A tryptophan in a loop is the most distinctive residue of this site, with a tyrosine, a valine and several acidic residues nearby. The target is a CPXCG motif-containing cysteine-rich protein from Photobacterium, possibly one domain of it, and the binder is a helical minibinder of 93 residues.

Target sequence: MSKTLRPRWLTCTVCDSSQIEVTTELGNDEWLYDGDIAKCLDCCATGFIETDGVDAWFEADEEQKNAQLH

Starting binder sequence: SSKEVLERFSEEEIERYRRILRENFELLVRALFKRLRSGKDKKEVFREVLREAGYDLSDEELEAIMELWKELVKENKEEHAKIIEEAEEEENG

A model of the two together, with the target as the first chain:
Amino acid sequence: MSKTLRPRWLTCTVCDSSQIEVTTELGNDEWLYDGDIAKCLDCCATGFIETDGVDAWFEADEEQKNAQLH
Amino acid sequence: SSKEVLERFSEEEIERYRRILRENFELLVRALFKRLRSGKDKKEVFREVLREAGYDLSDEELEAIMELWKELVKENKEEHAKIIEEAEEEENG
């Protein structure tokens, strides 16, 4: 079962918004896992959570990065 | 690149580091969870936990350890999540 969270400590790499929605099976407001699905609610960029097992961050899908630049 | 550090170590050394991490998995998860409050440097968390377990590792060895840690957590998400849940319950009472 997955759940939807809005962790306030994430930042959209496209528009700098903190309004990131994360869908995760195992994570919570303080800890997220690699590959958890994410979306910026302000600019609608899609992406996922990337982690090194210590910290986690929003990583936008490659298509979102290139489309924003052109 | 972080993966380039692993090229500096033999397969036997890498397997030893994986074993060290697996043997200390819960201690490391809990220490890194507490780090979220303290803001302590992540490399120093690994150094301190593993030193208490009997391993005095160099900076380069710790970089390899941290790279291997990333993969170990990916492989053990359910165990990791259970430990975090237990730690949160102990902290919040």
């Amino acid at each position: 079962m997955s759940k939807t969270l809005r962790p306030r400590w994430l930042t959209c790499t496209v528009c700098d918004s903190s309004q990131i929605e994360v869908t995760t099976e195992l994570g919570n407001d303080e800890w997220l896992y690699d590959g958890d699905i994410a979306k910026c609610l302000d600019c609608c960029a899609t992406g996922f959570i990337e982690t090194d097992g210590v910290d986690a961050w929003f990583e936008a899908d490659e298509e979102q990065k290139n489309a924003q630049l052109h | 690149s972080s993966k380039e550090v692993l090229e500096r170590f033999s397969e036997e050394e890498i397997e030893r580091y994986r074993r060290i991490l697996r043997e200390n998995f819960e201690l490391l998860v809990r220490a890194l969870f507490k780090r979220l409050r303290s803001g302590k440097d992540k490399k120093e968390v690994f150094r301190e936990v593993l030193r208490e377990a009997g391993y005095d590792l160099s900076d380069e060895e710790l970089e390899a350890i941290m790279e291997l840690w990333k993969e170990l957590v990916k492989e053990n998400k359910e165990e990791h999540a259970k430990i975090i849940e237990e730690a949160e319950e102990e902290e919040n009472g």

All structures and binding outcomes here are computed, not measured. Each candidate mutates the best design so far and is compared with it.

## Candidate 1

Do leucine 32 to methionine and lysine 77 to tyrosine improve the fit?

Result: No, predicted binding worsens. Met32 still meets the target's Val54, and Tyr77 keeps the contact with target Tyr33 and the hydrogen bond to Asp34's backbone. Losing a positive charge near an aspartate may matter, but the contacts show no cause.

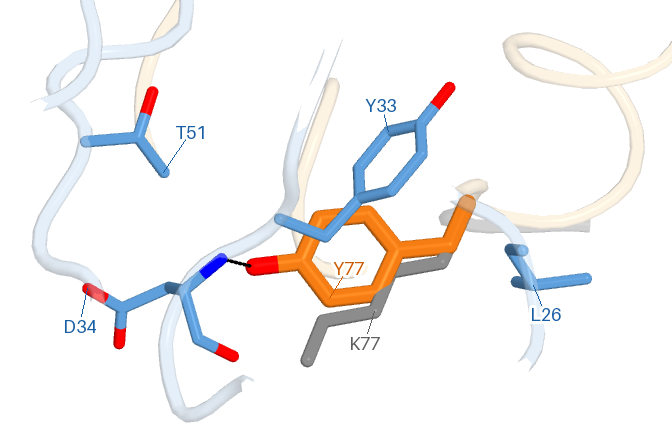
Lysine 77 to tyrosine near target Tyr33 and Asp34, with the old side chain gray, the new orange and target residues blue. The close-ups each come from a single predicted structure, whose polar contacts are dashed; a bond that most other predictions lack is treated as absent in the text.

## Candidate 2

Do leucine 32 to methionine and arginine 37 to lysine help?

Result: No, predicted binding stays about the same, and neither is kept. Lys37 loses the salt bridge to target Glu30, while binder Lys42 gains one to Asp55. Methionine seems tolerated against Val54, casting suspicion on Tyr77 in candidate 1.

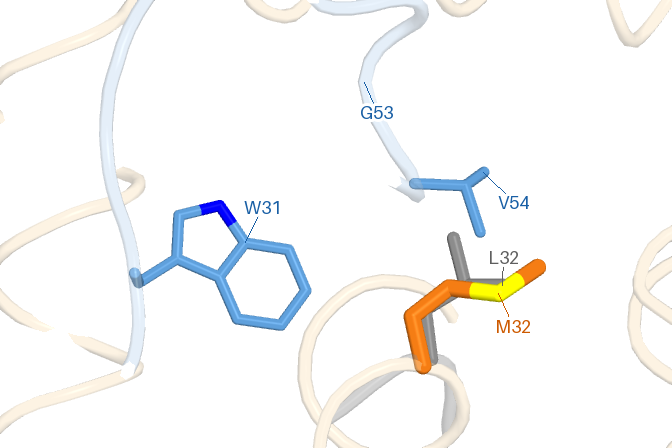
Leucine 32 to methionine near target Gly53 and Val54.

## Candidate 3

Should we expect a boost from arginine 37 to histidine and glutamate 78 to glycine?

Result: No, expect little change, so neither is kept. His37 only grazes the target's Glu30, and Gly78 nearly leaves Leu26. The Arg37 salt bridge again looks dispensable.

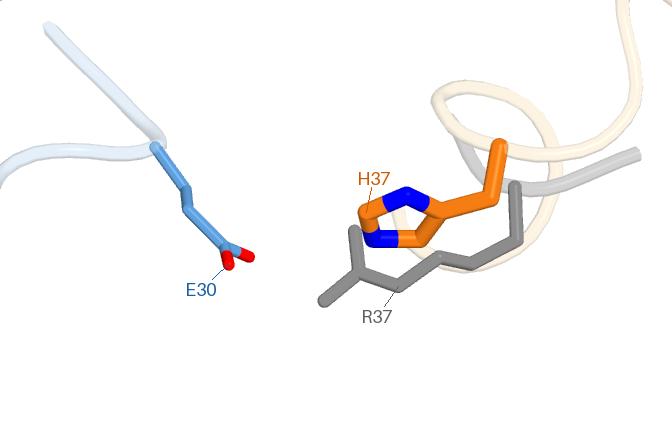
Arginine 37 to histidine near target Glu30.

## Candidate 4

Does affinity improve with leucine 27 to glutamate, leucine 36 to glycine, lysine 43 to leucine and glutamate 88 to isoleucine?

Result: No, predicted affinity drops. Gly36 gives up the nonpolar contact with target Trp31, and Ile88 trades a hydrogen bond to Asn28 for contact with Glu30. Binder Arg35 also leaves Val54. Positions 27 and 43 make no lasting target contact.

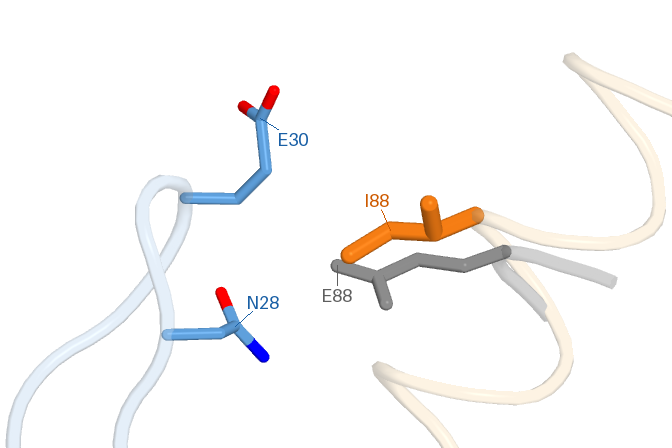
Glutamate 88 to isoleucine near target Asn28 and Glu30.

## Candidate 5

Imagine leucine 32 to isoleucine, arginine 37 to lysine, phenylalanine 46 to tyrosine and alanine 81 to methionine. How would affinity compare?

Result: Predicted affinity is lower. Ile32 and Tyr46 stay against target Val54, while Lys37 loses its salt bridge. Met81 leaves Leu26 and reaches Gly27, Asn28 and Trp31. Binder Lys42 gains contacts, but Arg35 loses Val54 and Asp55, and Val73 loses Gly53, suggesting a shifted fit.

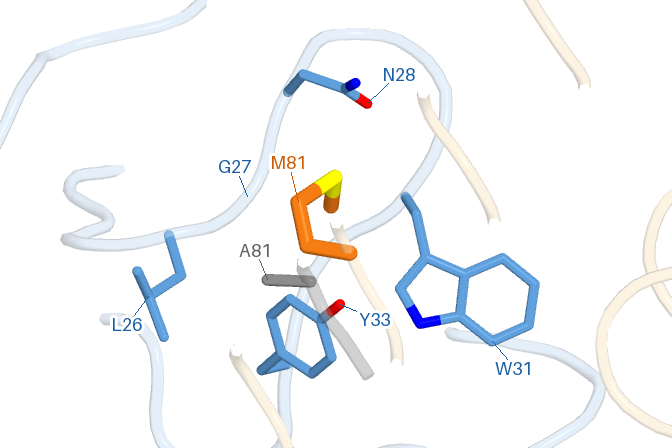
Alanine 81 to methionine among target Leu26, Gly27, Asn28, Trp31 and Tyr33.

## Candidate 6

Do lysine 70 to alanine and isoleucine 84 to methionine improve complementarity?

Result: Yes, predicted binding improves, and both are carried forward. Position 70 still touches target Asp52, and position 84 still touches Trp31. Flexible methionine may settle better against the flat ring, though the contacts do not explain the gain.

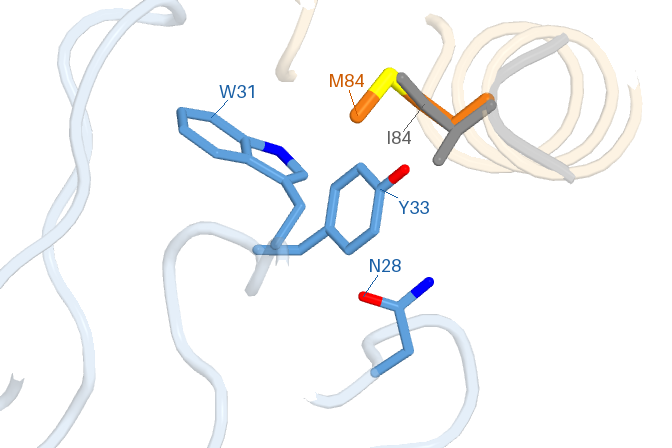
Isoleucine 84 to methionine near target Trp31 and Tyr33.

## Candidate 7

Do glutamate 78 to aspartate and alanine 81 to valine make a better binder?

Result: No, it is predicted to bind worse. The shorter Asp78 loses target Leu26. Val81 loses the hydrogen bond from its backbone to Tyr33, and binder Lys77 loses its bond to Asp34. A branched side chain may crowd this part of helix 5.

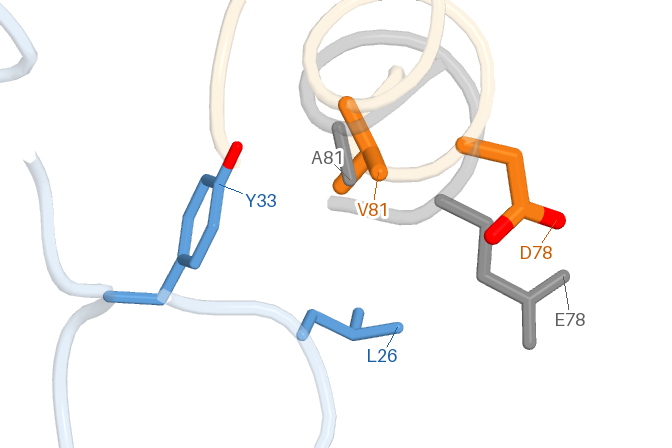
Alanine 81 to valine and glutamate 78 to aspartate near target Leu26 and Tyr33.

## Candidate 8

Is a boost likely from alanine 70 to methionine, valine 73 to isoleucine, alanine 81 to isoleucine and glutamate 88 to lysine?

Result: No, expect a decline. Met70 keeps target Asp52, Ile73 adds Tyr33, and Lys88 replaces a like-charge pairing with a salt bridge to Glu30. However, the hydrogen bond to Asn28 goes, and Ile81 loses Leu26. Bulk at 81 is again a suspect.

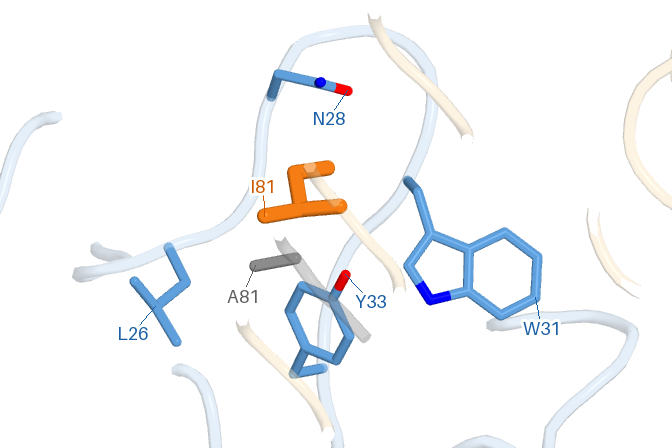
Alanine 81 to isoleucine near target Leu26 and Tyr33.

## Candidate 9

Do phenylalanine 33 to leucine and lysine 77 to histidine raise affinity?

Result: No, predicted affinity drops sharply. Binder position 33 only brushes Glu30, before and after. His77 stays against the target's Tyr33 but loses the hydrogen bond to Asp34's backbone, perhaps because it lacks lysine's reach.

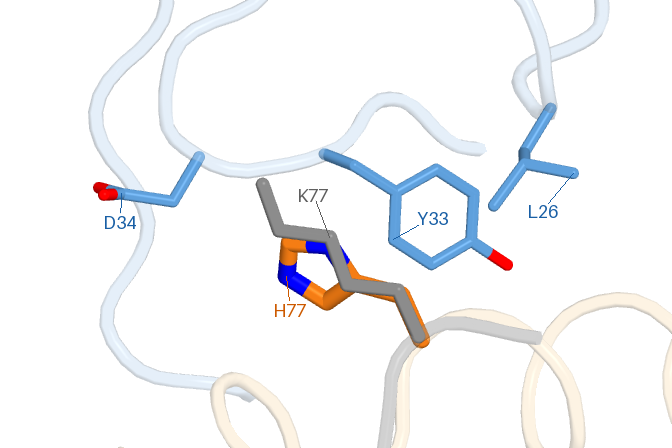
Lysine 77 to histidine near target Tyr33 and Asp34.

## Candidate 10

How would a version with leucine 27 to glutamate and glutamate 88 to isoleucine compare?

Result: Its predicted affinity is lower. Glu27 stays off the target, Ile88 again swaps the Asn28 bond for contact with Glu30, and binder Arg35 leaves Val54. This pair may thus account for some of candidate 4's decline.

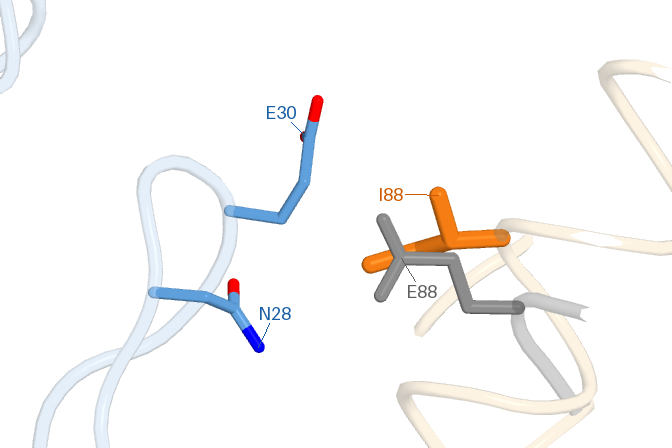
Glutamate 88 to isoleucine beside target Asn28 and Glu30.

## Candidate 11

Do glutamate 78 to lysine and glutamate 85 to asparagine improve the interface?

Result: Yes, predicted binding improves, and both are kept. Lys78 only skims target Leu26, and Asn85 skims Trp31. Binder Phe33 and Glu88 now meet Trp31, while His80 leaves it and the Asn28 bond disappears. Removing negative charge plausibly suits this acidic site, although Gly78 brought no gain in candidate 3.

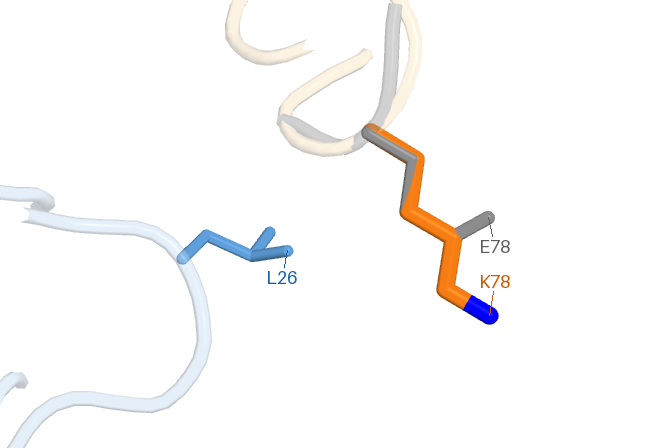
Glutamate 78 to lysine near target Leu26.

## Candidate 12

Do leucine 32 to phenylalanine, phenylalanine 33 to tyrosine, asparagine 85 to histidine and glutamate 88 to asparagine help?

Result: Yes, predicted binding goes up, and all four are kept. Phe32 lays a larger surface against target Val54. The binder's Tyr33 and Asn88 keep Trp31, His85 grazes it, and Asn88 removes a negative charge near Glu30. Binder Leu36 gains contact with Trp31, and Lys78 with Leu26. No single mutation can be credited.

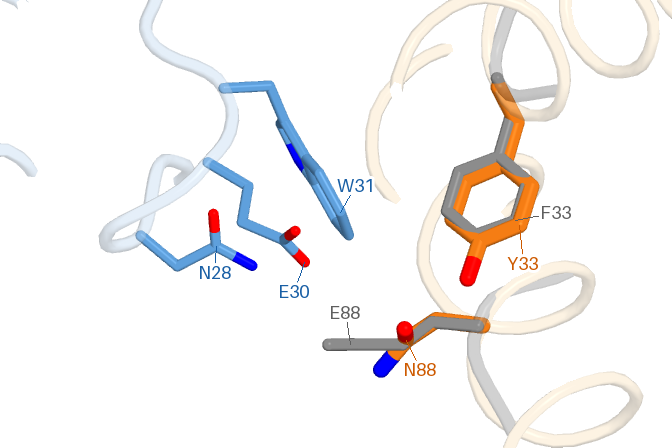
Glutamate 88 to asparagine and phenylalanine 33 to tyrosine near target Glu30 and Trp31.

## Candidate 13

Should lysine 78 to tyrosine and histidine 80 to phenylalanine boost binding?

Result: No, expect a steep decline. Tyr78 adds a hydrogen bond to target Glu25, but Phe80 cannot replace histidine's bond to the target's Tyr33. Binder Lys77 shifts toward Leu26 and loses its Asp34 bond, while Ala81 leaves Leu26. The lost polar contacts probably outweigh the new one.

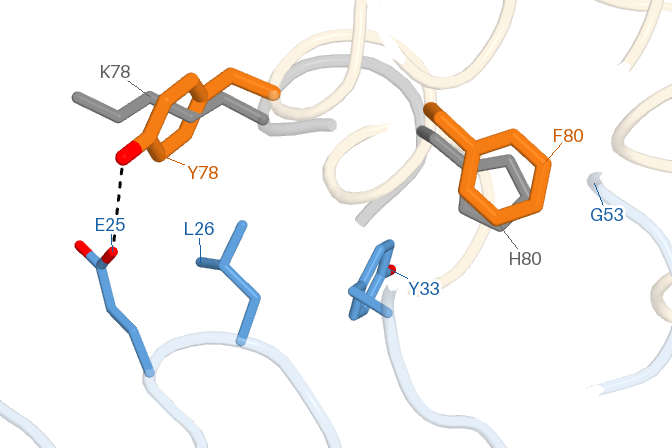
Histidine 80 to phenylalanine and lysine 78 to tyrosine near target Glu25, Leu26 and Tyr33.

## Candidate 14

Does affinity benefit from histidine 80 to leucine and alanine 81 to valine?

Result: No, predicted affinity falls steeply, and the binder cannot be placed reliably. Both original residues hydrogen-bond to the target's Tyr33. Leucine's side chain cannot do so, and valine may crowd the ring.

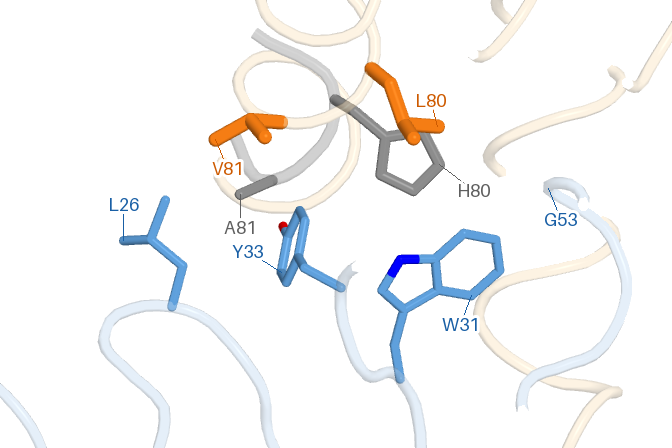
Alanine 81 to valine and histidine 80 to leucine near target Leu26, Trp31 and Tyr33.

## Candidate 15

Suppose we make tryptophan 69 to tyrosine and alanine 81 to aspartate. How does affinity compare?

Result: Predicted affinity is far lower, and the binding position is uncertain. Trp69 covers target Gly53 and hydrogen-bonds to its backbone, which tyrosine may not reproduce. Asp81 would put a charge where alanine fits against Leu26 and Tyr33.

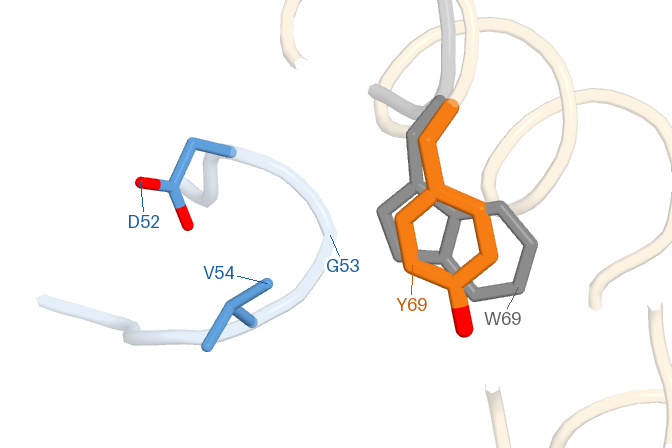
Tryptophan 69 to tyrosine, overlaid on the earlier design's pose, near target Asp52, Gly53 and Val54.

## Candidate 16

Is the fit improved by valine 29 to isoleucine, phenylalanine 32 to leucine, glutamate 75 to lysine and asparagine 88 to isoleucine?

Result: No, predicted binding worsens greatly. Positions 29 and 75 stay off the target, and Leu32 keeps Val54. Ile88 and the binder's Tyr33 move from Trp31 to Glu30, and Lys42 loses its salt bridge to Asp55. Although His80 regains Trp31, poorer coverage of that ring may contribute.

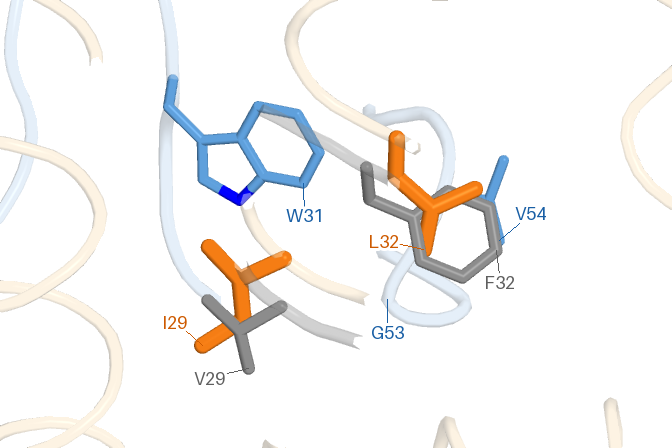
Phenylalanine 32 to leucine and valine 29 to isoleucine near target Trp31 and Val54.

## Candidate 17

Do lysine 78 to glutamate and methionine 84 to isoleucine strengthen binding?

Result: No, the design is predicted to bind far worse. Both restored residues keep their partners, target Leu26 and Trp31. Yet binder Tyr33 and Asn88 leave Trp31 as His80 returns to it. The negative charge, the branched side chain or both may be responsible.

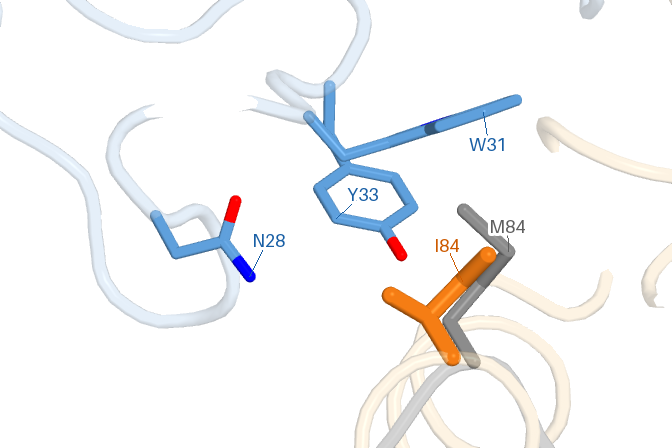
Methionine 84 to isoleucine near target Trp31 and Tyr33.

## What the target wants

The best design overall is candidate 12, which includes the gains of candidates 6 and 11. It is predicted to bind far better than the start, with a confidently modelled interface.

Final binder sequence: SSKEVLERFSEEEIERYRRILRENFELLVRAFYKRLRSGKDKKEVFREVLREAGYDLSDEELEAIMELWAELVKENKKEHAKIMHEANEEENG

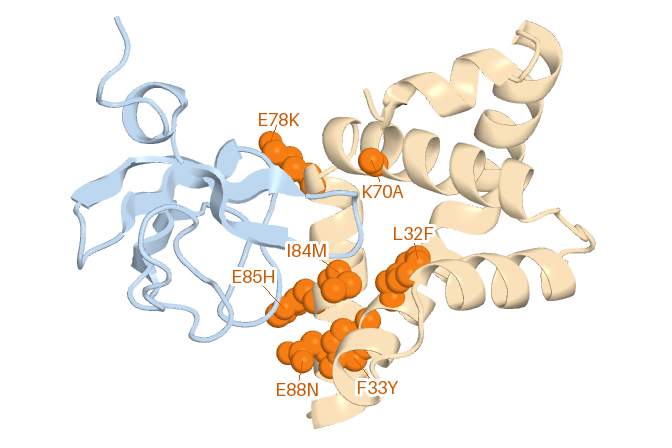
The final complex, with the target pale blue, the binder pale orange and side chains that differ from the start as orange spheres.

The predictions favor surrounding target Trp31 with uncharged side chains: binder Tyr33, Leu36, Met84 and Asn88. Target Val54 takes nonpolar contact from Phe32 and Phe46, with Arg35 and Lys42 alongside forming salt bridges to the neighboring aspartates. Trp69 and Val73 cover Gly53, the tryptophan also supplying a backbone hydrogen bond.

At the target's Tyr33, Asp34 and Leu26, the predictions favor a long lysine at binder position 77, a hydrogen-bonding histidine at 80 and a small alanine at 81. They also favor dropping the glutamates at 78, 85 and 88, while position 37 is forgiving.

They argue against enlarging Ala81, replacing Lys77 or His80, and placing isoleucine at 88. Each of these was tried only alongside other mutations, so the evidence lies in repeated patterns.